# Reviewing a minibinder for a Pseudomonas type VI secretion protein

The starting design is a 64-residue minibinder whose three helices all rest against the target, a Pseudomonas type VI secretion protein.

Target: MSLRFVSPPPVPLGSITTAFPSSLRLEAEGLSQILGLTRLATHRGIEVKIGEENLIIPYRIHHEGDEQACGQLTGVQSILYSCLLTRHYDGRVRQRQLECILSVHEPWIVPFVFQLTGEYVIEILNTVEAHLSEISPTLYGSFIRDNQNYFQATQDRMISYWDCYYRTQYKHRSDYVGFQVFSKFHEFAENY

Starting binder: MRELSEEELEEIREAIREARRILLEAHRNGRPSEASFEADEILEYLMEEYGLDPAEIINYARRR

Backbone model:
């Protein structure tokens, strides 16, 4: 028996503002204009709840940077850009940008970090694990409680990647970094 | 979105076996981080070629 999945329909495009709270709309519009992000390949999106808003997080983007345009970004816009670049098709870009946003304690950062814990590059999970004492247990706990289906699906993906890619090298679940990260996430959701 | 032929399924399984081989060899040889990004490139290629998310791809590979 073969499984068949249909890709989610493309997120309506024209801007990246749906990936961020409405309070950041002007900053996100400015970012989109400065970097020409209206052409992001956002054929897949992930719906998450942040406060009372539903946001659409791009699953992957195909974006080539522009150093000259990057110099025009505000500090807030640079953070938004780093969030979007955690969706980049190149895992090396995703890891570098993750390091830029892990210390930012805003609710709307959380899904960009969390999405990476369900991915298949162990170095990205190691980066999250190394920063677990620096992220906000309250923000992550709150996010998980508000997004339980998304949380469970992401944990299931982490387990599947361990089983498929890493189980030979890390035979016991306690040996694989993904389970250590998700153990802390469960603690955050339960205790904070 | 679409059904995959047996030929397409086998291509996915072969690609994932190659990704596993790359990761295992790197682990045995001291685990250079570049191998994980090479395996990532294989998965990203399959996502684009077949229009599948990574979970779908892994599920196909695990079943065979």
């Amino acid at each position: 028996m073969s499984l068949r999945f249909v890709s989610p329909p493309p997120v309506p495009l024209g801007s990246i503002t749906t990936a961020f709270p409405s309070s950041l709309r002007l900053e996100a519009e400015g970012l989109s204009q400065i970097l020409g992000l209206t052409r992001l390949a956002t054929h897949r999106g992930i719906e998450v709840k942040i406060g009372e808003e539903n946001l659409i997080i791009p699953y992957r983007i195909h974006h080539e940077g522009d150093e000259q345009a990057c110099g025009q970004l505000t500090g807030v816009q640079s953070i938004l850009y780093s969030c979007l670049l955690t969706r980049h098709y190149d895992g090396r870009v995703r890891q570098r940008q993750l390091e830029c946003i892990l210390s930012v304690h805003e609710p709307w950062i959380v899904p960009f970090v969390f999405q990476l814990t369900g991915e298949y590059v162990i170095e990205i999970l190691n980066t999250v694990e190394a920063h677990l004492s620096e992220i906000s247990p309250t923000l992550y706990g709150s996010f998980i409680r508000d997004n339980q289906n998304y949380f469970q699906a992401t944990q299931d993906r982490m387990i599947s990647y361990w089983d498929c890619y890493y189980r030979t090298q890390y035979k016991h679940r306690s040996d694989y970094v993904g389970f250590q990260v998700f153990s802390k996430f469960h603690e955050f959701a339960e205790n904070y | 979105m679409r059904e995959l032929s047996e030929e397409e399924l086998e291509e996915i399984r072969e690609a994932i076996r190659e990704a596993r081989r790359i990761l295992l060899e790197a682990h045995r040889n001291g685990r250079p981080s570049e191998a994980s990004f090479e395996a990532d490139e294989i998965l990203e290629y399959l996502m684009e070629e077949y229009g599948l998310d990574p979970a779908e791809i892994i599920n196909y590979a695990r079943r065979r």

Helix 1 lies along the target's Cys164 to Tyr170 stretch. Helix 2 crosses target Tyr120 and Val121 and pairs acidic side chains with nearby arginines, while helix 3 meets target Tyr59 and Tyr161.

All structures and outcomes here come from comparing computed complexes, and none is measured. Each trial mutates the parent, the best binder so far.

## Ser36 to Ala, Arg62 to Tyr

This pair leaves predicted binding essentially unchanged, and the parent stays. In helix 2, Ala36 packs against target Val121, which serine only grazed. In helix 3, Tyr62 gives up arginine's bonds to target Ser160 and Asp163. Either those bonds matter little or new packing offsets them.

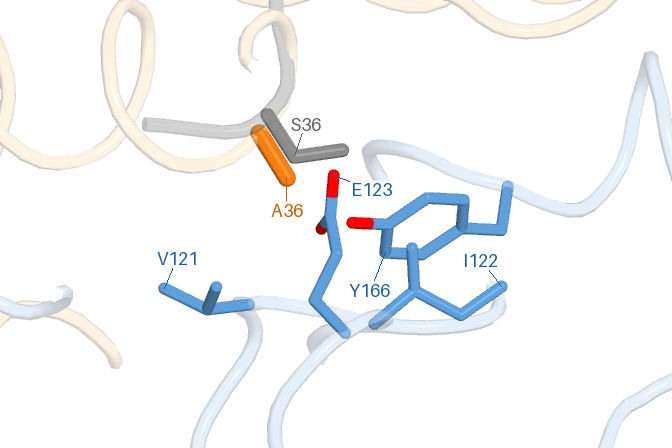
Ser36 to Ala beside target Val121, Ile122, Glu123 and Tyr166, with the old side chain gray, the new orange and target residues blue. Dashes in these pictures mark polar contacts in a single prediction; the discussion ignores those that don't recur across predictions.

## Phe37 to Ile, Ile58 to Leu

These mutations are predicted to destabilize the complex greatly. Phe37 covered target Gly91, Arg92, Gln95, Val121 and Glu123, whereas isoleucine meets Tyr89 and Asp90 in a shifted pose. Leu58 loses target Tyr165. Losing the broad ring may be costly, though either mutation could be responsible.

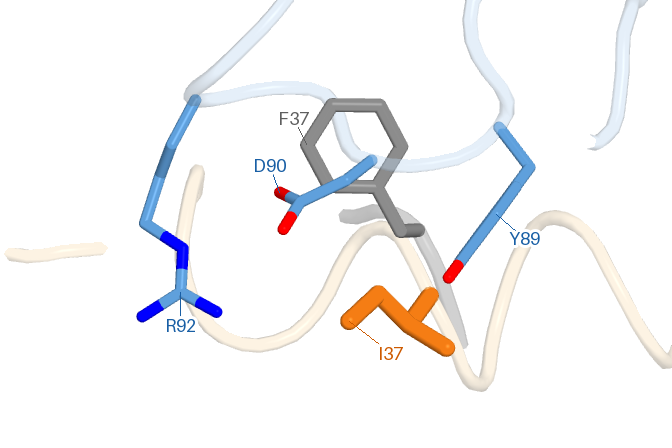
Phe37 to Ile near target Tyr89, Asp90 and Arg92, with the old binder overlaid on the new pose.

## Glu41 to Trp, Glu44 to Met

The variant comes out behind in the prediction. These helix 2 glutamates formed salt bridges, Glu41 with target Arg92 and Glu44 with Arg60 and Arg94. Both replacements lean on target Tyr89 as the binder shifts, and nonpolar packing apparently cannot replace the charge pairing.

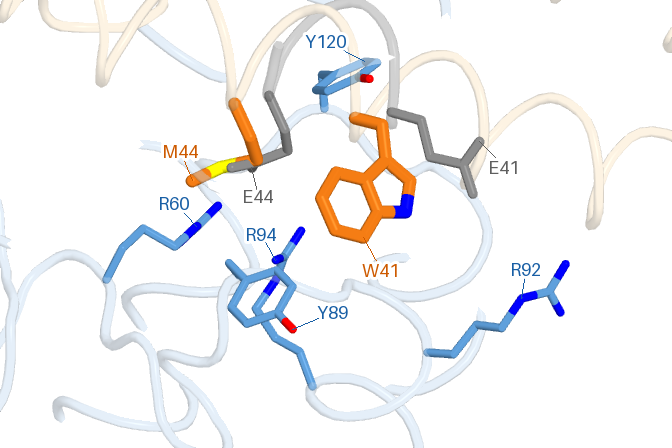
Glu41 to Trp and Glu44 to Met among target Arg60, Tyr89, Arg92, Arg94 and Tyr120.

## Leu23 to Tyr, Glu41 to Gly

Together these are computed to be strongly unfavorable. Tyr23 keeps leucine's partners, target Tyr165 and Tyr166, but other helix 1 packing disappears, perhaps through crowding. Gly41 drops the bridge to target Arg92 and may loosen helix 2.

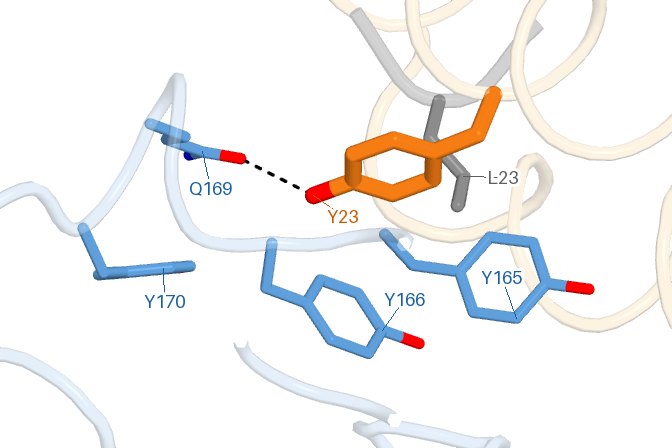
Leu23 to Tyr beside target Tyr165, Tyr166, Gln169 and Tyr170.

## Ala39 to Leu, Met47 to Lys

Predicted binding is badly impaired. Leu39 packs against target Tyr165 and Lys47 hydrogen-bonds to Tyr59, where the originals scarcely reached. However, the binder shifts, and its Ile16 and Ala19 lose target Tyr165, suggesting that the added bulk displaces helix 1.

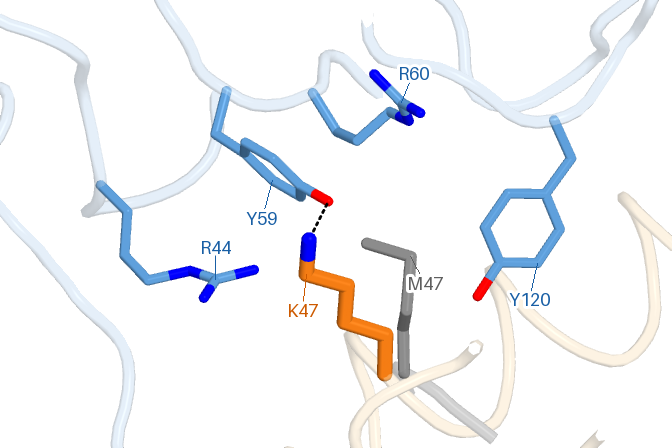
Met47 to Lys near target Arg44, Tyr59, Arg60 and Tyr120.

## Met47 to Phe, Pro54 to Ile

In the prediction, this pair falls far behind. Phe47 adds packing against target His43, Tyr59 and Arg60. Ile54 keeps target Tyr120 and Tyr161 but loses Tyr59. Proline's compact ring may suit both this tyrosine cluster and the start of helix 3.

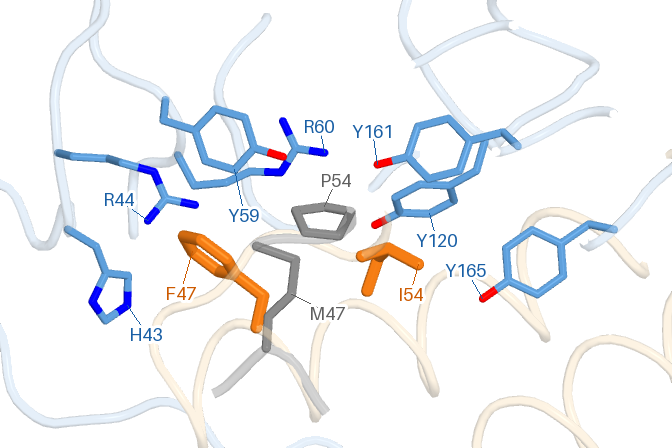
Met47 to Phe and Pro54 to Ile among target His43, Tyr59, Arg60, Tyr120 and Tyr161.

## Glu34 to Asp, Pro54 to Val

The mutations are computed to be unfavorable. The shorter Asp34 no longer bridges to target Arg92. Val54 touches target Arg157 and Tyr161 but leaves Tyr59 and Tyr120, again hinting that proline fits better than a branched side chain.

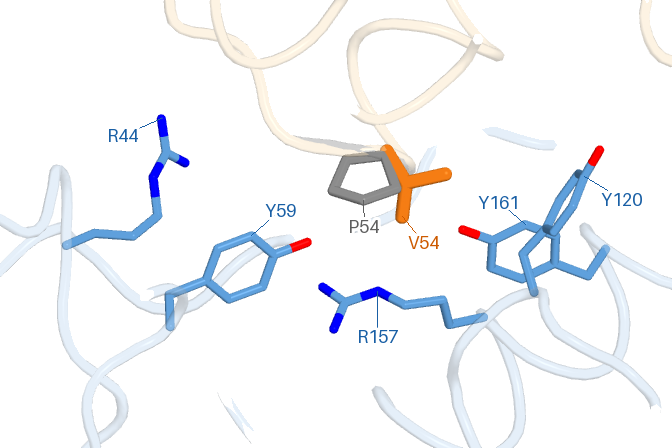
Pro54 to Val near target Tyr59, Tyr120, Arg157 and Tyr161.

## Arg20 to Trp, Glu34 to Gln

This combination is predicted to impair binding. Trp20 trades arginine's hydrogen bond to the target Cys164 backbone for packing on Tyr165, and neutral Gln34 cannot form the salt bridge to target Arg92. The pose shifts, and binder Asp40 loses its hydrogen bonds to target Gly91 and Tyr120.

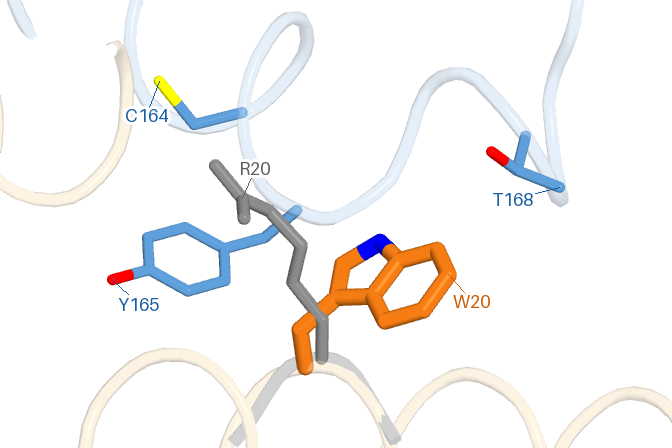
Arg20 to Trp beside target Cys164, Tyr165 and Thr168.

## His27 to Tyr, Asp40 to Glu

The pair comes out ahead in the prediction and becomes the parent. Tyr27 keeps histidine's packing on target Gln169 and Tyr170 and adds a hydrogen bond to the Gln169 backbone. Glu40 still bonds to target Gly91 and Arg94, but loses the Tyr120 hydrogen bond and approaches the like-charged Asp90 and Glu119. Tyrosine's extra reach may help, though neither mutation is tested alone.

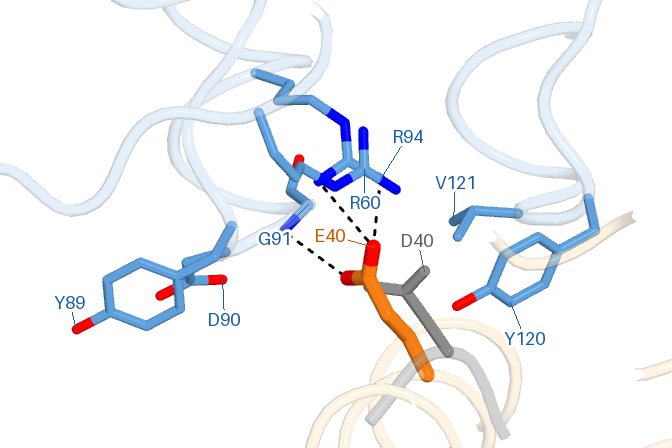
Asp40 to Glu among target Asp90, Gly91, Arg94, Tyr120 and Val121.

## Leu43 to Ile, Ala55 to Phe

These mutations are predicted to stabilize the complex, and both carry forward. Ile43 retains leucine's packing on target Tyr120 and Tyr165. In helix 3, Phe55 keeps the backbone hydrogen bond to target Tyr161 and spreads onto Arg157 and Ser160, plausibly covering surface that alanine left open.

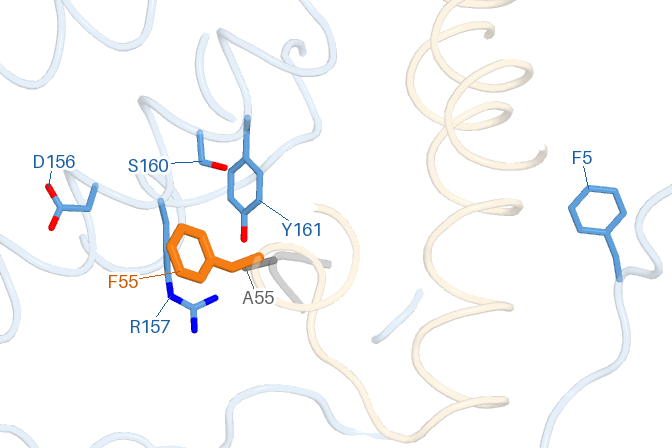
Ala55 to Phe beside target Phe5, Arg157, Ser160 and Tyr161.

## Pro32 to Leu, Ala35 to Gly

Binding is predicted to improve, making this the new parent. Pro32 only brushed target Glu123, while leucine reaches Ile122 and Tyr170, a reasonable hydrophobic match. Position 35 has no lasting target contact before or after. Binder Tyr27 loses its new hydrogen bond, so that bond seems dispensable.

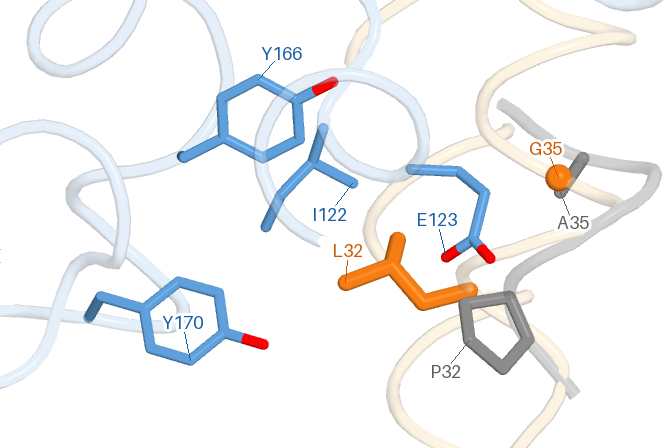
Pro32 to Leu and Ala35 to Gly near target Ile122, Glu123, Tyr166 and Tyr170.

## Glu44 to Asp, Glu56 to Tyr

The computed effect is highly unfavorable. Asp44 keeps the charge but loses the bonds to target Arg60 and Tyr120, probably for lack of reach. Tyr56 exchanges a salt bridge with target Arg44 for packing on Phe5, and the binder shifts.

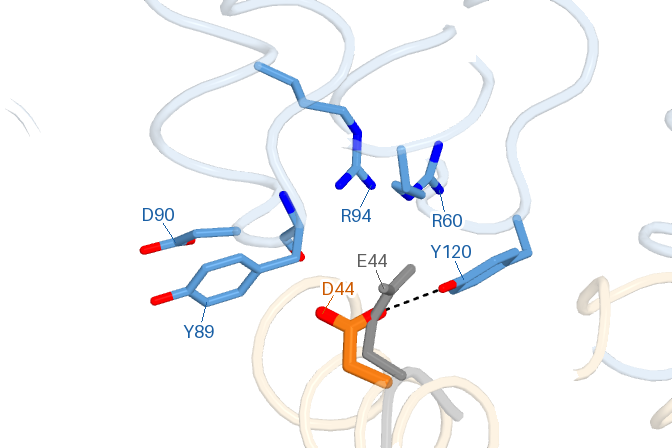
Glu44 to Asp near target Arg60, Tyr89, Arg94 and Tyr120.

## Leu23 to Ala, Asp53 to Glu

This variant lands far behind the parent in the prediction. Ala23 loses target Tyr165 and Tyr166, likely leaving a gap. In the loop before helix 3, the longer Glu53 bridges to target Arg44 instead of Arg157.

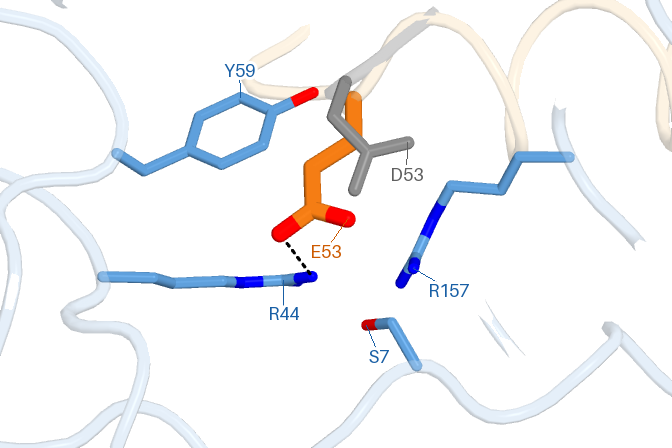
Asp53 to Glu near target Arg44, Tyr59 and Arg157.

## Ala19 to Leu, Glu38 to Leu

The two leucines are predicted to destabilize the complex. Leu19 meets target Tyr165 as alanine did, and Leu38, previously out of contact, only skims target Arg92. Binder Phe55 loses packing on target Tyr161, but the contacts offer no clear cause.

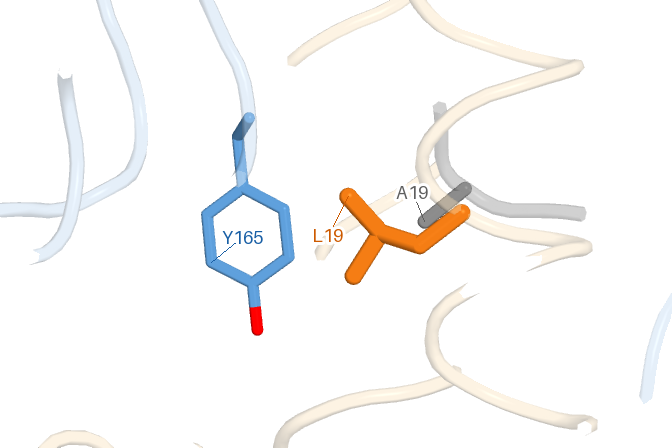
Ala19 to Leu against target Tyr165.

## Glu34 to Gln, Glu56 to Gln

The prediction is about level, so the parent stands. Position 34 only grazes target Arg92 either way, and Gln56 gives up the salt bridge to target Arg44. Neither charge looks essential here, which casts suspicion on Trp20 and Asp44 in earlier trials.

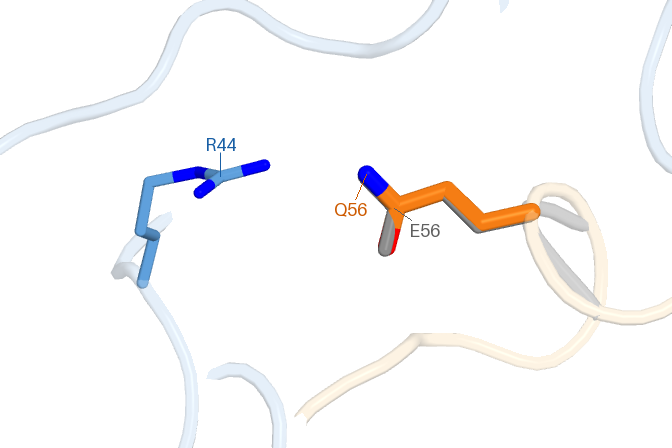
Glu56 to Gln beside target Arg44.

## Glu40 to Asp, Phe55 to Ala

Restoring these starting residues is predicted to impair binding sharply. Asp40 regains its hydrogen bond to target Tyr120, but Ala55 keeps only target Arg157, losing Phe5, Ser160 and Tyr161. The pose shifts, and binder Asp53 loses its salt bridge. The missing ring is the likelier cause, although it is not isolated.

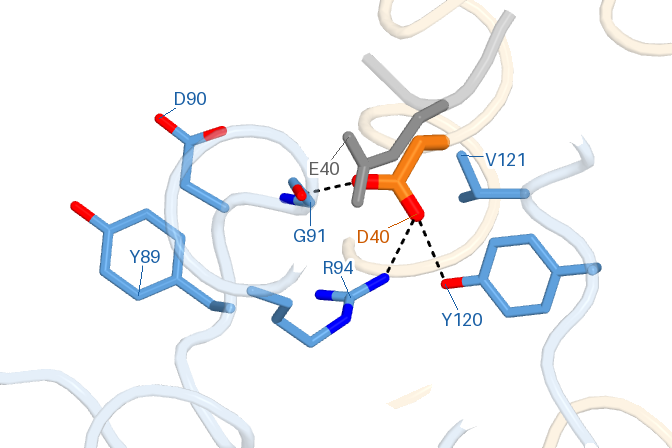
Glu40 to Asp among target Asp90, Gly91, Arg94 and Tyr120.

## Glu48 to Asp, Phe55 to Trp

This pair is computed to be roughly neutral and is not kept. Asp48 gains a hydrogen bond to target His62. Trp55 holds target Arg157 and Tyr161 while losing Phe5 and Ser160, suggesting that another large aromatic can serve.

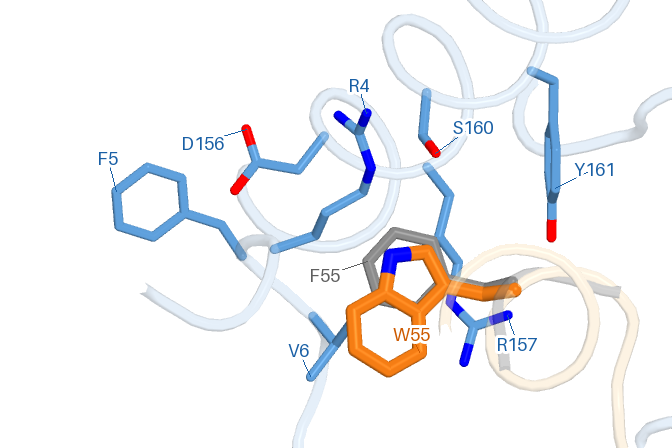
Phe55 to Trp near target Phe5, Arg157, Ser160 and Tyr161.

## Phe37 to Tyr, Glu40 to Asn

Predicted binding holds about steady, and the parent remains. Tyr37 keeps phenylalanine's partners except target Gln95. Asn40 hydrogen-bonds to target Arg94, Tyr120 and the Tyr89 backbone, and its neutrality removes the repulsion from Asp90, perhaps offsetting the lost salt bridge.

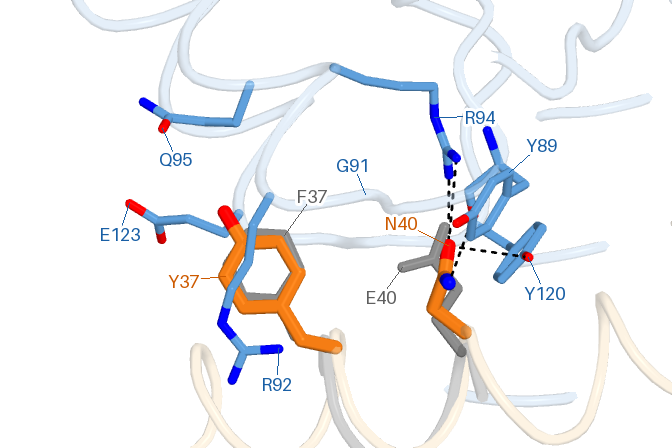
Phe37 to Tyr and Glu40 to Asn among target Tyr89, Arg92, Arg94, Tyr120 and Glu123.

## The resulting design and what the target favors

The best design carries Tyr27, Leu32, Gly35, Glu40, Ile43 and Phe55. It comes out far ahead of the start in the prediction, with a confidently modelled interface.

Final binder: MRELSEEELEEIREAIREARRILLEAYRNGRLSEGSFEAEEIIEYLMEEYGLDPFEIINYARRR

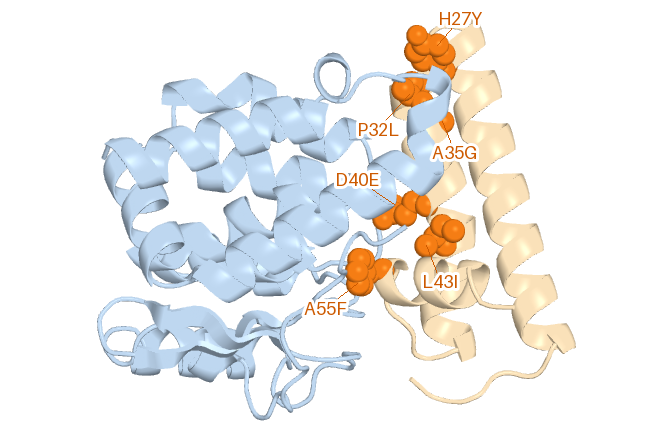
The final complex, with the target pale blue, the binder pale orange and side chains that differ from the start as orange spheres.

Because the mutations come in pairs, preferences at single positions are inferences. The predictions favor aromatic rings at binder position 37, over target Arg92 and Val121, and at 55, against target Arg157 and Tyr161. They also favor nonpolar contact with the target's tyrosines, supplied by binder Leu23, Tyr27, Leu32, Ile43, Pro54 and Ile58.

Among the binder's polar residues, Glu44 has the length to reach target Arg60, Asp53 pairs with Arg157, and Arg20 bonds to the Cys164 backbone. Position 40 suits a hydrogen-bonding partner for target Arg94, apparently even an uncharged one.

The predictions argue against extra bulk at binder positions 19, 39 and 47, resizing Leu23, replacing Pro54 with a branched residue, and shortening Glu44 or making it and Glu41 nonpolar. No variant that shifts the pose comes out ahead, even when it gains contacts.